# Tuning a minibinder against 4a-hydroxytetrahydrobiopterin dehydratase

Target, the dehydratase from Komagataella phaffii: MKLTPSQLRTLPQALPKWKIIDNQLHRTLKFQSFEDTWGFLTKLAMRSHLMKHHPKIINCYTDVDIYLTTHDENGITELDTRLAKRIDKYVAE

Starting binder, 94 residues: SDNPAEVEELVKFWLRMLKAETKAIVEASGNKEIARLGAEAVKEMTALVEKFLKEPSNGEPQEDRTDRILSEVLRVFVNFMKAARGILEAEAAQ

Here is the predicted structure of the unmutated complex.
Amino acid sequence: MKLTPSQLRTLPQALPKWKIIDNQLHRTLKFQSFEDTWGFLTKLAMRSHLMKHHPKIINCYTDVDIYLTTHDENGITELDTRLAKRIDKYVAE
Amino acid sequence: SDNPAEVEELVKFWLRMLKAETKAIVEASGNKEIARLGAEAVKEMTALVEKFLKEPSNGEPQEDRTDRILSEVLRVFVNFMKAARGILEAEAAQ
Repeated sequence: MKLTPSQLRTLPQALPKWKIIDNQLHRTLKFQSFEDTWGFLTKLAMRSHLMKHHPKIINCYTDVDIYLTTHDENGITELDTRLAKRIDKYVAE
Repeated sequence: SDNPAEVEELVKFWLRMLKAETKAIVEASGNKEIARLGAEAVKEMTALVEKFLKEPSNGEPQEDRTDRILSEVLRVFVNFMKAARGILEAEAAQ
């Protein structure tokens, strides 16, 4: 479900590594190696499939940009924030 | 919450895909040590998935259990890729 104005206001504290740009959550990542990048992207693909919620991903070698939004809701939803938290966990591993 | 049937299908598909990728890396390298490491990686990934499919979550949250098997299998494959790259780089330096 689409976030309330209150939830949007607290979002920077809940997801400090993400920026809110154009009704989307955006995170930029740089990995140490191609293998680490591949591993991350593969795990993200599997998690996205299981959640039936897919981010926009732009990858060039070890650089990754991830955008999260829910087009049907025209904004950021709880599915987006749940996936963002999982991504943060994967990056921290 | 993750659907157990969908997780099982995904993990089995993922194992097949990783085995195929391991084979492709081994064939492209033409290197006997990389072939040995690939066989060991396939054996380990297969054992992890077989164990996962046979064991209940035992109280672990479904999504965390799923993330754990994905991470365990991925660690094996990523380590194989890094080892293969290291061998090829060492050969190129000789």

The target's site was mostly helical, with a hydrophobic strip running from Trp38 through Met46 to Leu50. Acidic Glu35 and Asp36 lay at one end, while Lys43, Arg47 and Arg86 formed a basic flank. The binder covered this surface with helices 1 and 3. The structures and binding effects described here are plausible, but all were computed, not measured.

Every substitution was made in the binder, on the running best, which was initially the starting design.

## Helix 3 and the edges of the site

The first design changed glutamate 63 to lysine, valine 78 to glycine and lysine 82 to histidine. Glu63 had made salt bridges to target Arg82 and Arg86 and a backbone hydrogen bond to Arg47. Val78 and Lys82 had rested on target Glu35, with Lys82 also pairing with Asp36. The design was predicted to bind far more weakly, and no reliable pose emerged. Charge reversal beside arginines and a helix-loosening glycine were both plausible causes.

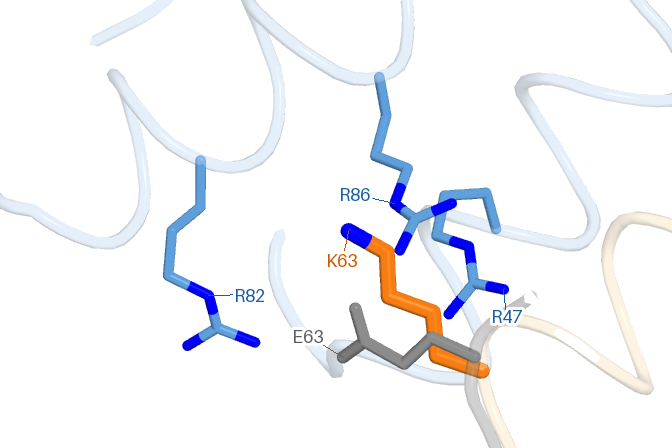
Glutamate 63 to lysine, overlaid on the earlier pose, with the old side chain gray, the new one orange and target Arg47, Arg82 and Arg86 blue. These views use one predicted model apiece and draw its polar contacts as dashes; only those that persist from model to model count as bonds in the text.

Changing phenylalanine 77 to histidine replaced a ring that lay against target Trp38. Predicted binding stayed about the same. His77 made no lasting contact, suggesting that the original packing contributed little.

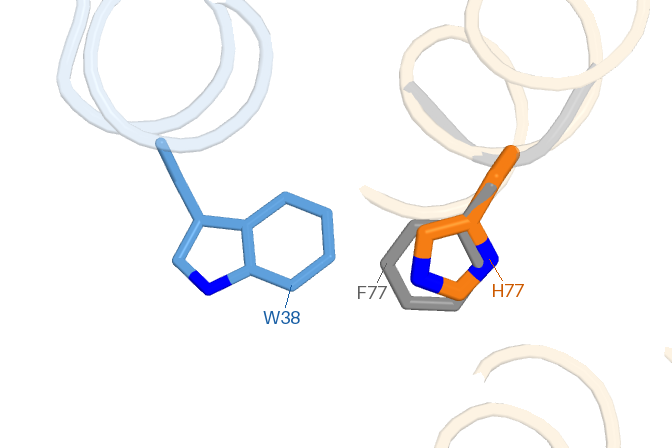
Phenylalanine 77 to histidine, near target Trp38.

Next came lysine 82 to leucine, at the position touching target Glu35 and Asp36. This was expected to reduce affinity. Leucine still leaned on Glu35 but could not form the salt bridge to Asp36, so the charge probably mattered.

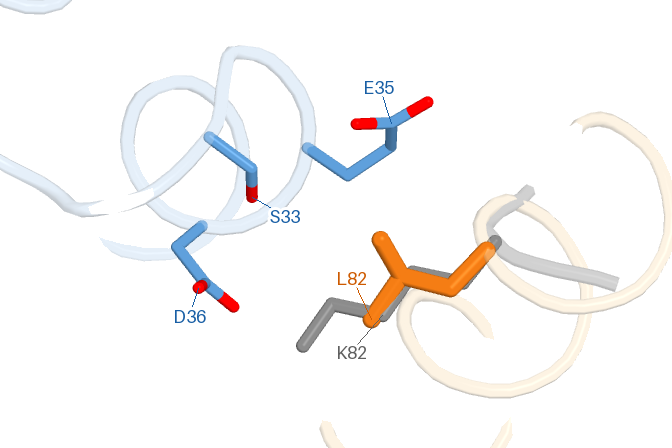
Lysine 82 to leucine, with target Ser33, Glu35 and Asp36.

Another design combined aspartate 64 to asparagine, phenylalanine 77 to valine and methionine 81 to tyrosine. Asp64 had paired with target Arg86, while the other two had touched target Trp38, with Met81 also reaching Glu35. It came out far behind in the prediction. Asn64 only grazed target Arg86 and Lys89, Val77 had no stable partner, and Tyr81 kept only Glu35. Binder Leu18 and Leu74 also left Trp38, so uncovering that ring may have compounded the lost salt bridge.

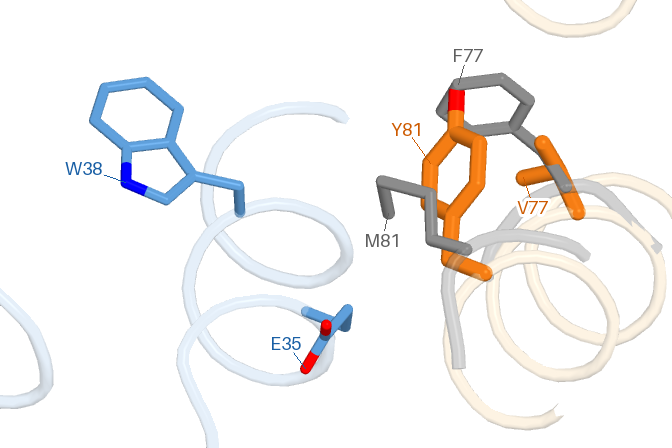
Methionine 81 to tyrosine and phenylalanine 77 to valine, with target Glu35 and Trp38.

## The middle of the interface

Glutamate 6 to asparagine, leucine 70 to arginine and arginine 85 to glutamate were tried together. Glu6 and Arg85 had formed salt bridges with target Lys52 and Glu35, respectively, and Leu70 had sat against target Lys43 and Met46. The set was predicted to diminish binding greatly and gave no dependable pose. Both new charges could have faced like charges on the target.

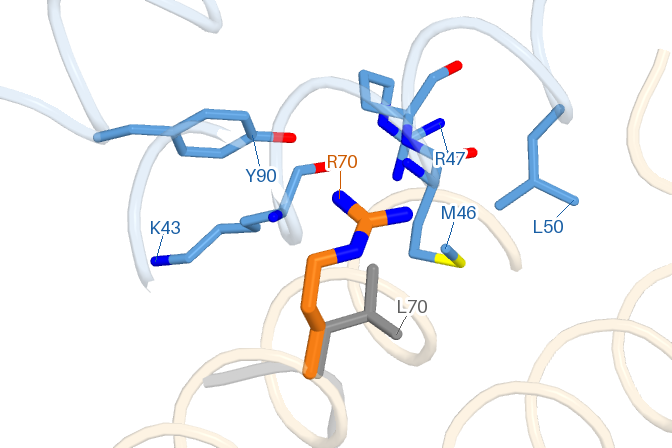
Leucine 70 to arginine, overlaid on the earlier pose near target Lys43, Met46 and Arg47.

The following design changed glutamate 63 to tyrosine, leucine 70 to lysine and leucine 74 to histidine. Glu63 had engaged the target's arginines, and the leucines together had covered target Trp38, Gly39, Lys43 and Met46. These substitutions were expected to hurt badly. The binder's placement was uncertain, but burying polar groups in place of leucines was a likely cost.

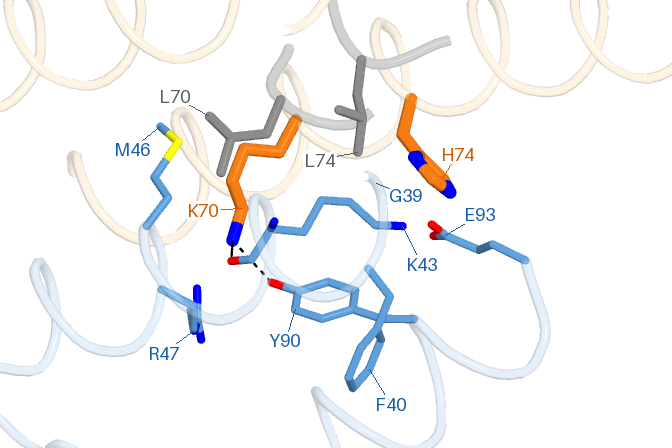
Leucine 74 to histidine and leucine 70 to lysine, near target Gly39, Lys43 and Met46.

Leucine 70 to glutamine, leucine 74 to threonine and valine 78 to asparagine altered the same central pair, plus a contact with target Glu35. Much weaker binding was predicted, again without a trustworthy pose. As no charge was added, this face of helix 3 appeared to need hydrophobic side chains.

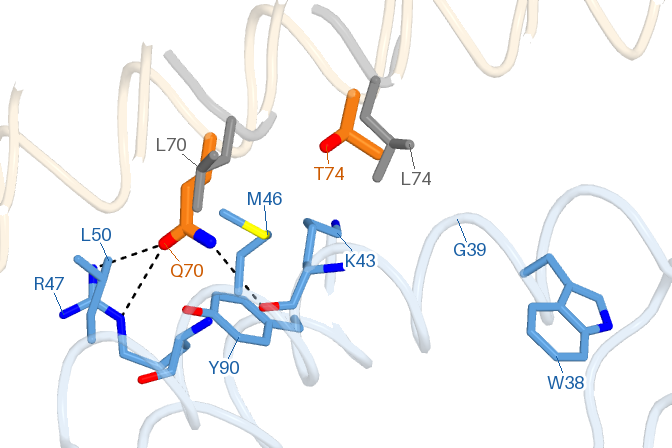
Leucine 74 to threonine and leucine 70 to glutamine, near target Trp38, Lys43 and Met46.

## The charged rim

On its own, aspartate 64 to isoleucine replaced a salt-bridge partner of target Arg86. The design came out behind in the prediction. Ile64 found no steady partner, binder Glu63 lost its links to target Arg47 and Arg82, and binder Leu74 left Trp38. The aspartate may have supported a wider polar network.

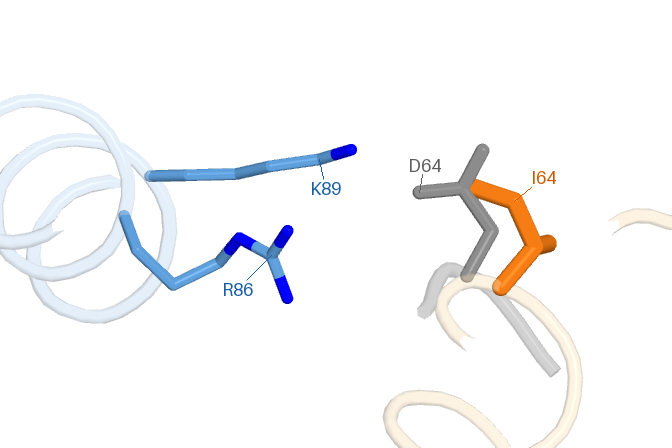
Aspartate 64 to isoleucine, with target Arg86 and Lys89.

Aspartate 2 to glutamate, glutamate 6 to isoleucine and lysine 82 to arginine changed the partners of target Arg47, Lys52 and Asp36, in the binder's opening loop, helix 1 and helix 3. Together they were expected to reduce affinity sharply. No reliable pose was available to explain why, although only Ile6 gave up a charge.

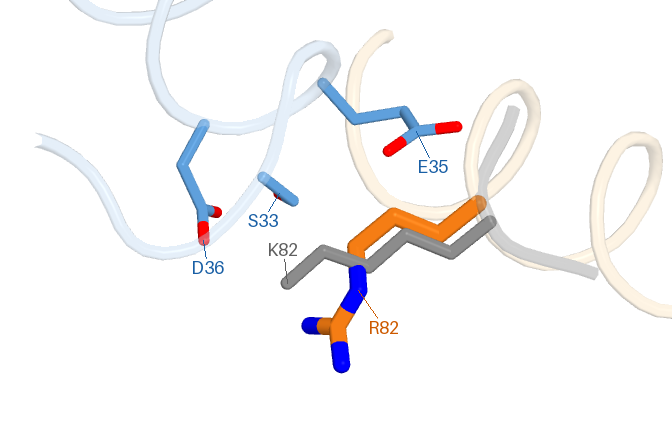
Lysine 82 to arginine, overlaid on the earlier pose near target Ser33, Glu35 and Asp36.

## Along the hydrophobic strip

Phenylalanine 77 to tyrosine added a hydroxyl to the ring beside target Trp38. Predicted affinity was essentially unchanged. Tyr77 kept that contact, binder Leu74 lost its own with Trp38, and binder Trp14 gained a hydrogen bond to target Thr42. Position 77 seemed to tolerate different rings.

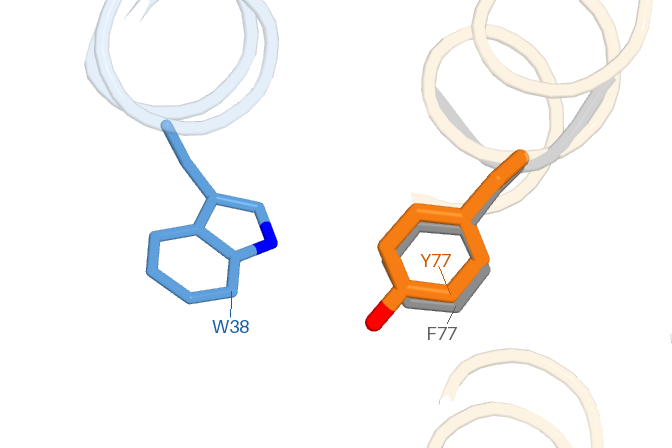
Phenylalanine 77 to tyrosine, beside target Trp38.

Leucine 70 to phenylalanine came with phenylalanine 77 to histidine and glutamate 91 to alanine. Leu70 had touched target Lys43 and Met46, Phe77 had touched Trp38, and Glu91 had no regular partner. This design was predicted to bind more tightly and became the running best, carrying all three substitutions forward.

Phe70 kept leucine's contacts and also reached target Leu50. Binder His77 and Val78 lay against Trp38, while Ala91 stayed out of contact. Broader hydrophobic coverage by Phe70 was a reasonable explanation, since His77 alone had been neutral, but no design isolated it.

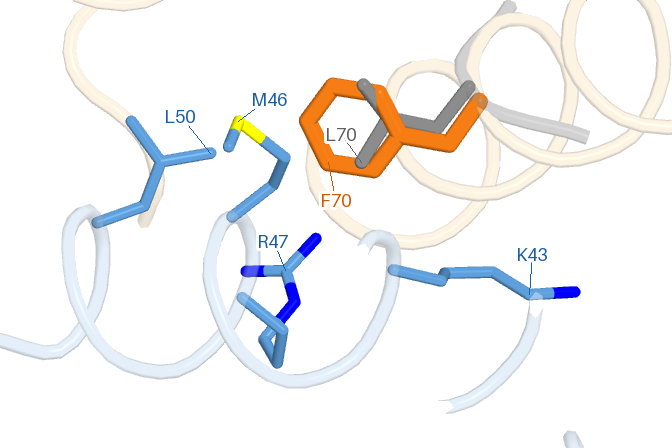
Leucine 70 to phenylalanine, with target Lys43, Met46, Arg47 and Leu50.

## Around the binding face

Glutamate 72 to glutamine neutralized a helix 3 residue with no steady target contact. The prediction was level with the running best, so Glu72 stayed. Gln72 found no partner either, which probably explained the tie.

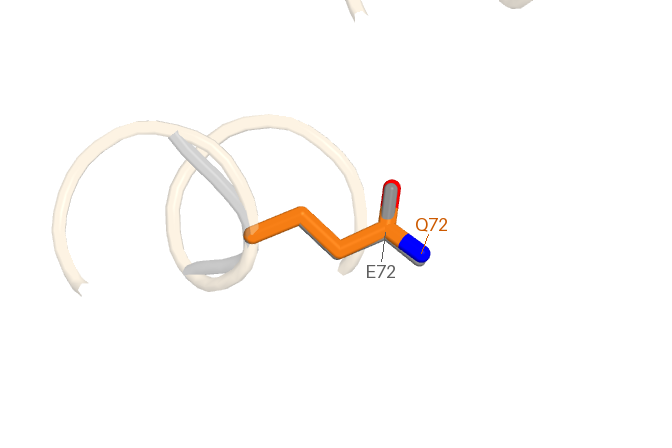
Glutamate 72 to glutamine, with no target residue close enough to show.

Glutamate 9 to alanine, glutamate 40 to alanine and isoleucine 69 to leucine changed one residue in each helix, none in regular contact with the target. They were expected to make little difference and were not kept. The new side chains also stayed off the target. Binder Asp2 picked up target Leu50, while binder Leu18, Leu74 and His77 lost Trp38, so shifts around that ring did not always track the outcome.

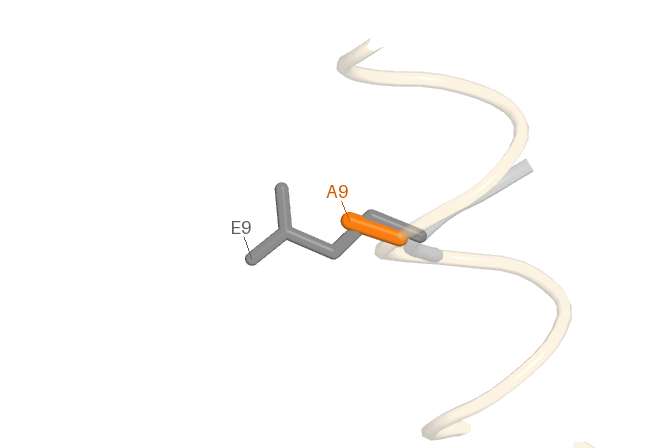
Glutamate 9 to alanine, with no target residue near enough to draw.

## Helix 1 and its neighbours on helix 3

Glutamate 21 to isoleucine changed a helix 1 residue that had only brushed target Trp38. It was predicted to diminish binding. Ile21 settled against the ring, but binder Leu74 and Val78 lost it. The new contact may have displaced existing packing, though the contacts alone did not settle the cause.

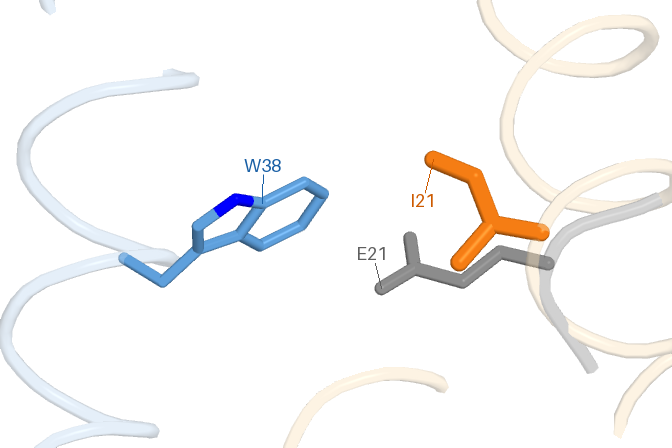
Glutamate 21 to isoleucine, beside target Trp38.

Tryptophan 14 to leucine shrank a helix 1 side chain that lay against target Thr42 and Met46 in the running best. It was predicted to boost binding greatly, and this design became the running best. Leu14 merely skimmed Thr42, binder Arg75 gained a salt bridge to target Asp36, and binder Val78 left Trp38. Removing the bulky ring perhaps let the helices seat more comfortably.

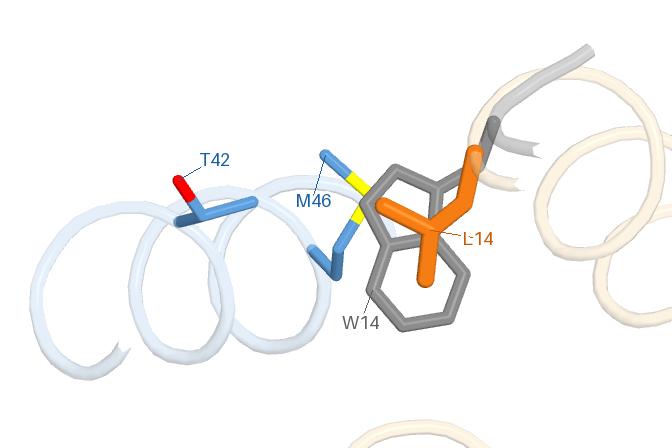
Tryptophan 14 to leucine, with target Thr42 and Met46.

Phenylalanine 70 to lysine, arginine 75 to tyrosine and valine 78 to alanine followed. Phe70 had covered target Lys43, Met46 and Leu50, Arg75 had paired with Asp36, and Val78 had touched Glu35. The design fell far behind in the prediction and could not be placed with confidence. Lost hydrophobic bulk and a lost salt bridge could both have contributed.

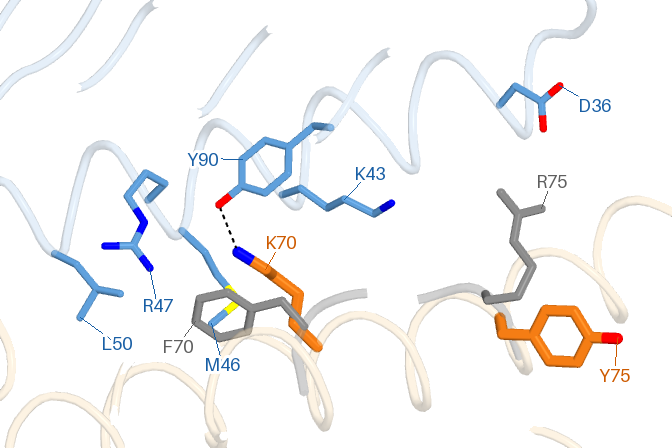
Phenylalanine 70 to lysine and arginine 75 to tyrosine, near target Asp36, Lys43, Met46 and Leu50.

Leucine 10 to tryptophan was combined with leucine 14 to threonine and leucine 74 to tyrosine. Leu10 had contacted target Met46, His49 and Leu50, Leu14 had grazed Thr42, and Leu74 had covered target Trp38, Thr42 and Lys43. The combination was expected to hurt severely. Trp10 lost Leu50, Thr14 had no stable contact, Tyr74 kept only Thr42, and binder Phe70 lost Lys43 and Leu50. The larger rings may have propped the interface open.

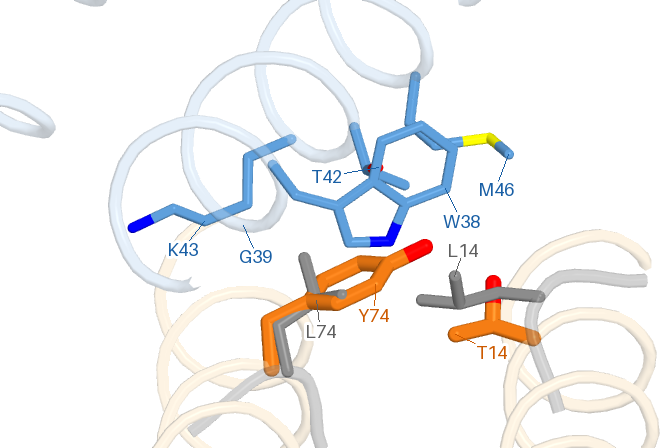
Leucine 74 to tyrosine and leucine 14 to threonine, near target Trp38, Thr42 and Lys43.

## The whole interface

The best design overall carried tryptophan 14 to leucine, leucine 70 to phenylalanine, phenylalanine 77 to histidine and glutamate 91 to alanine. It was predicted to bind far more tightly than the start, with a confidently modelled interface.

Final binder: SDNPAEVEELVKFLLRMLKAETKAIVEASGNKEIARLGAEAVKEMTALVEKFLKEPSNGEPQEDRTDRIFSEVLRVHVNFMKAARGILEAAAAQ

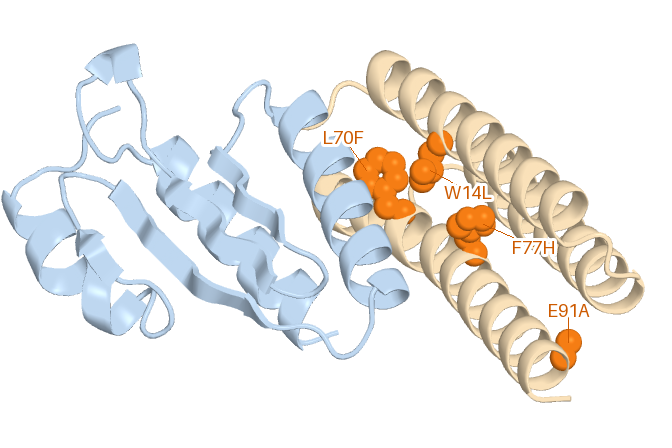
The final complex, with the target pale blue, the binder pale orange and the substituted side chains as orange spheres.

The predictions favored a hydrophobic centre of binder Leu10, Phe70 and Leu74 along the target's strip, with Val78 alongside. Position 14 did much better with leucine than tryptophan, while position 77 accepted phenylalanine, tyrosine or histidine.

Around that centre, they favored complementary charges. Acidic binder residues 63, 64 and 67 faced the target's basic flank, and basic residues 75, 82 and 85 faced target Glu35 and Asp36. Single substitutions gave the clearest support for Asp64 and Lys82.

The predictions argued against replacing either of those charges, or binder Glu21, with a hydrophobic side chain. They also disfavored polar residues at 70 and 74 and larger rings at 10 and 74, although that evidence came only from combined substitutions.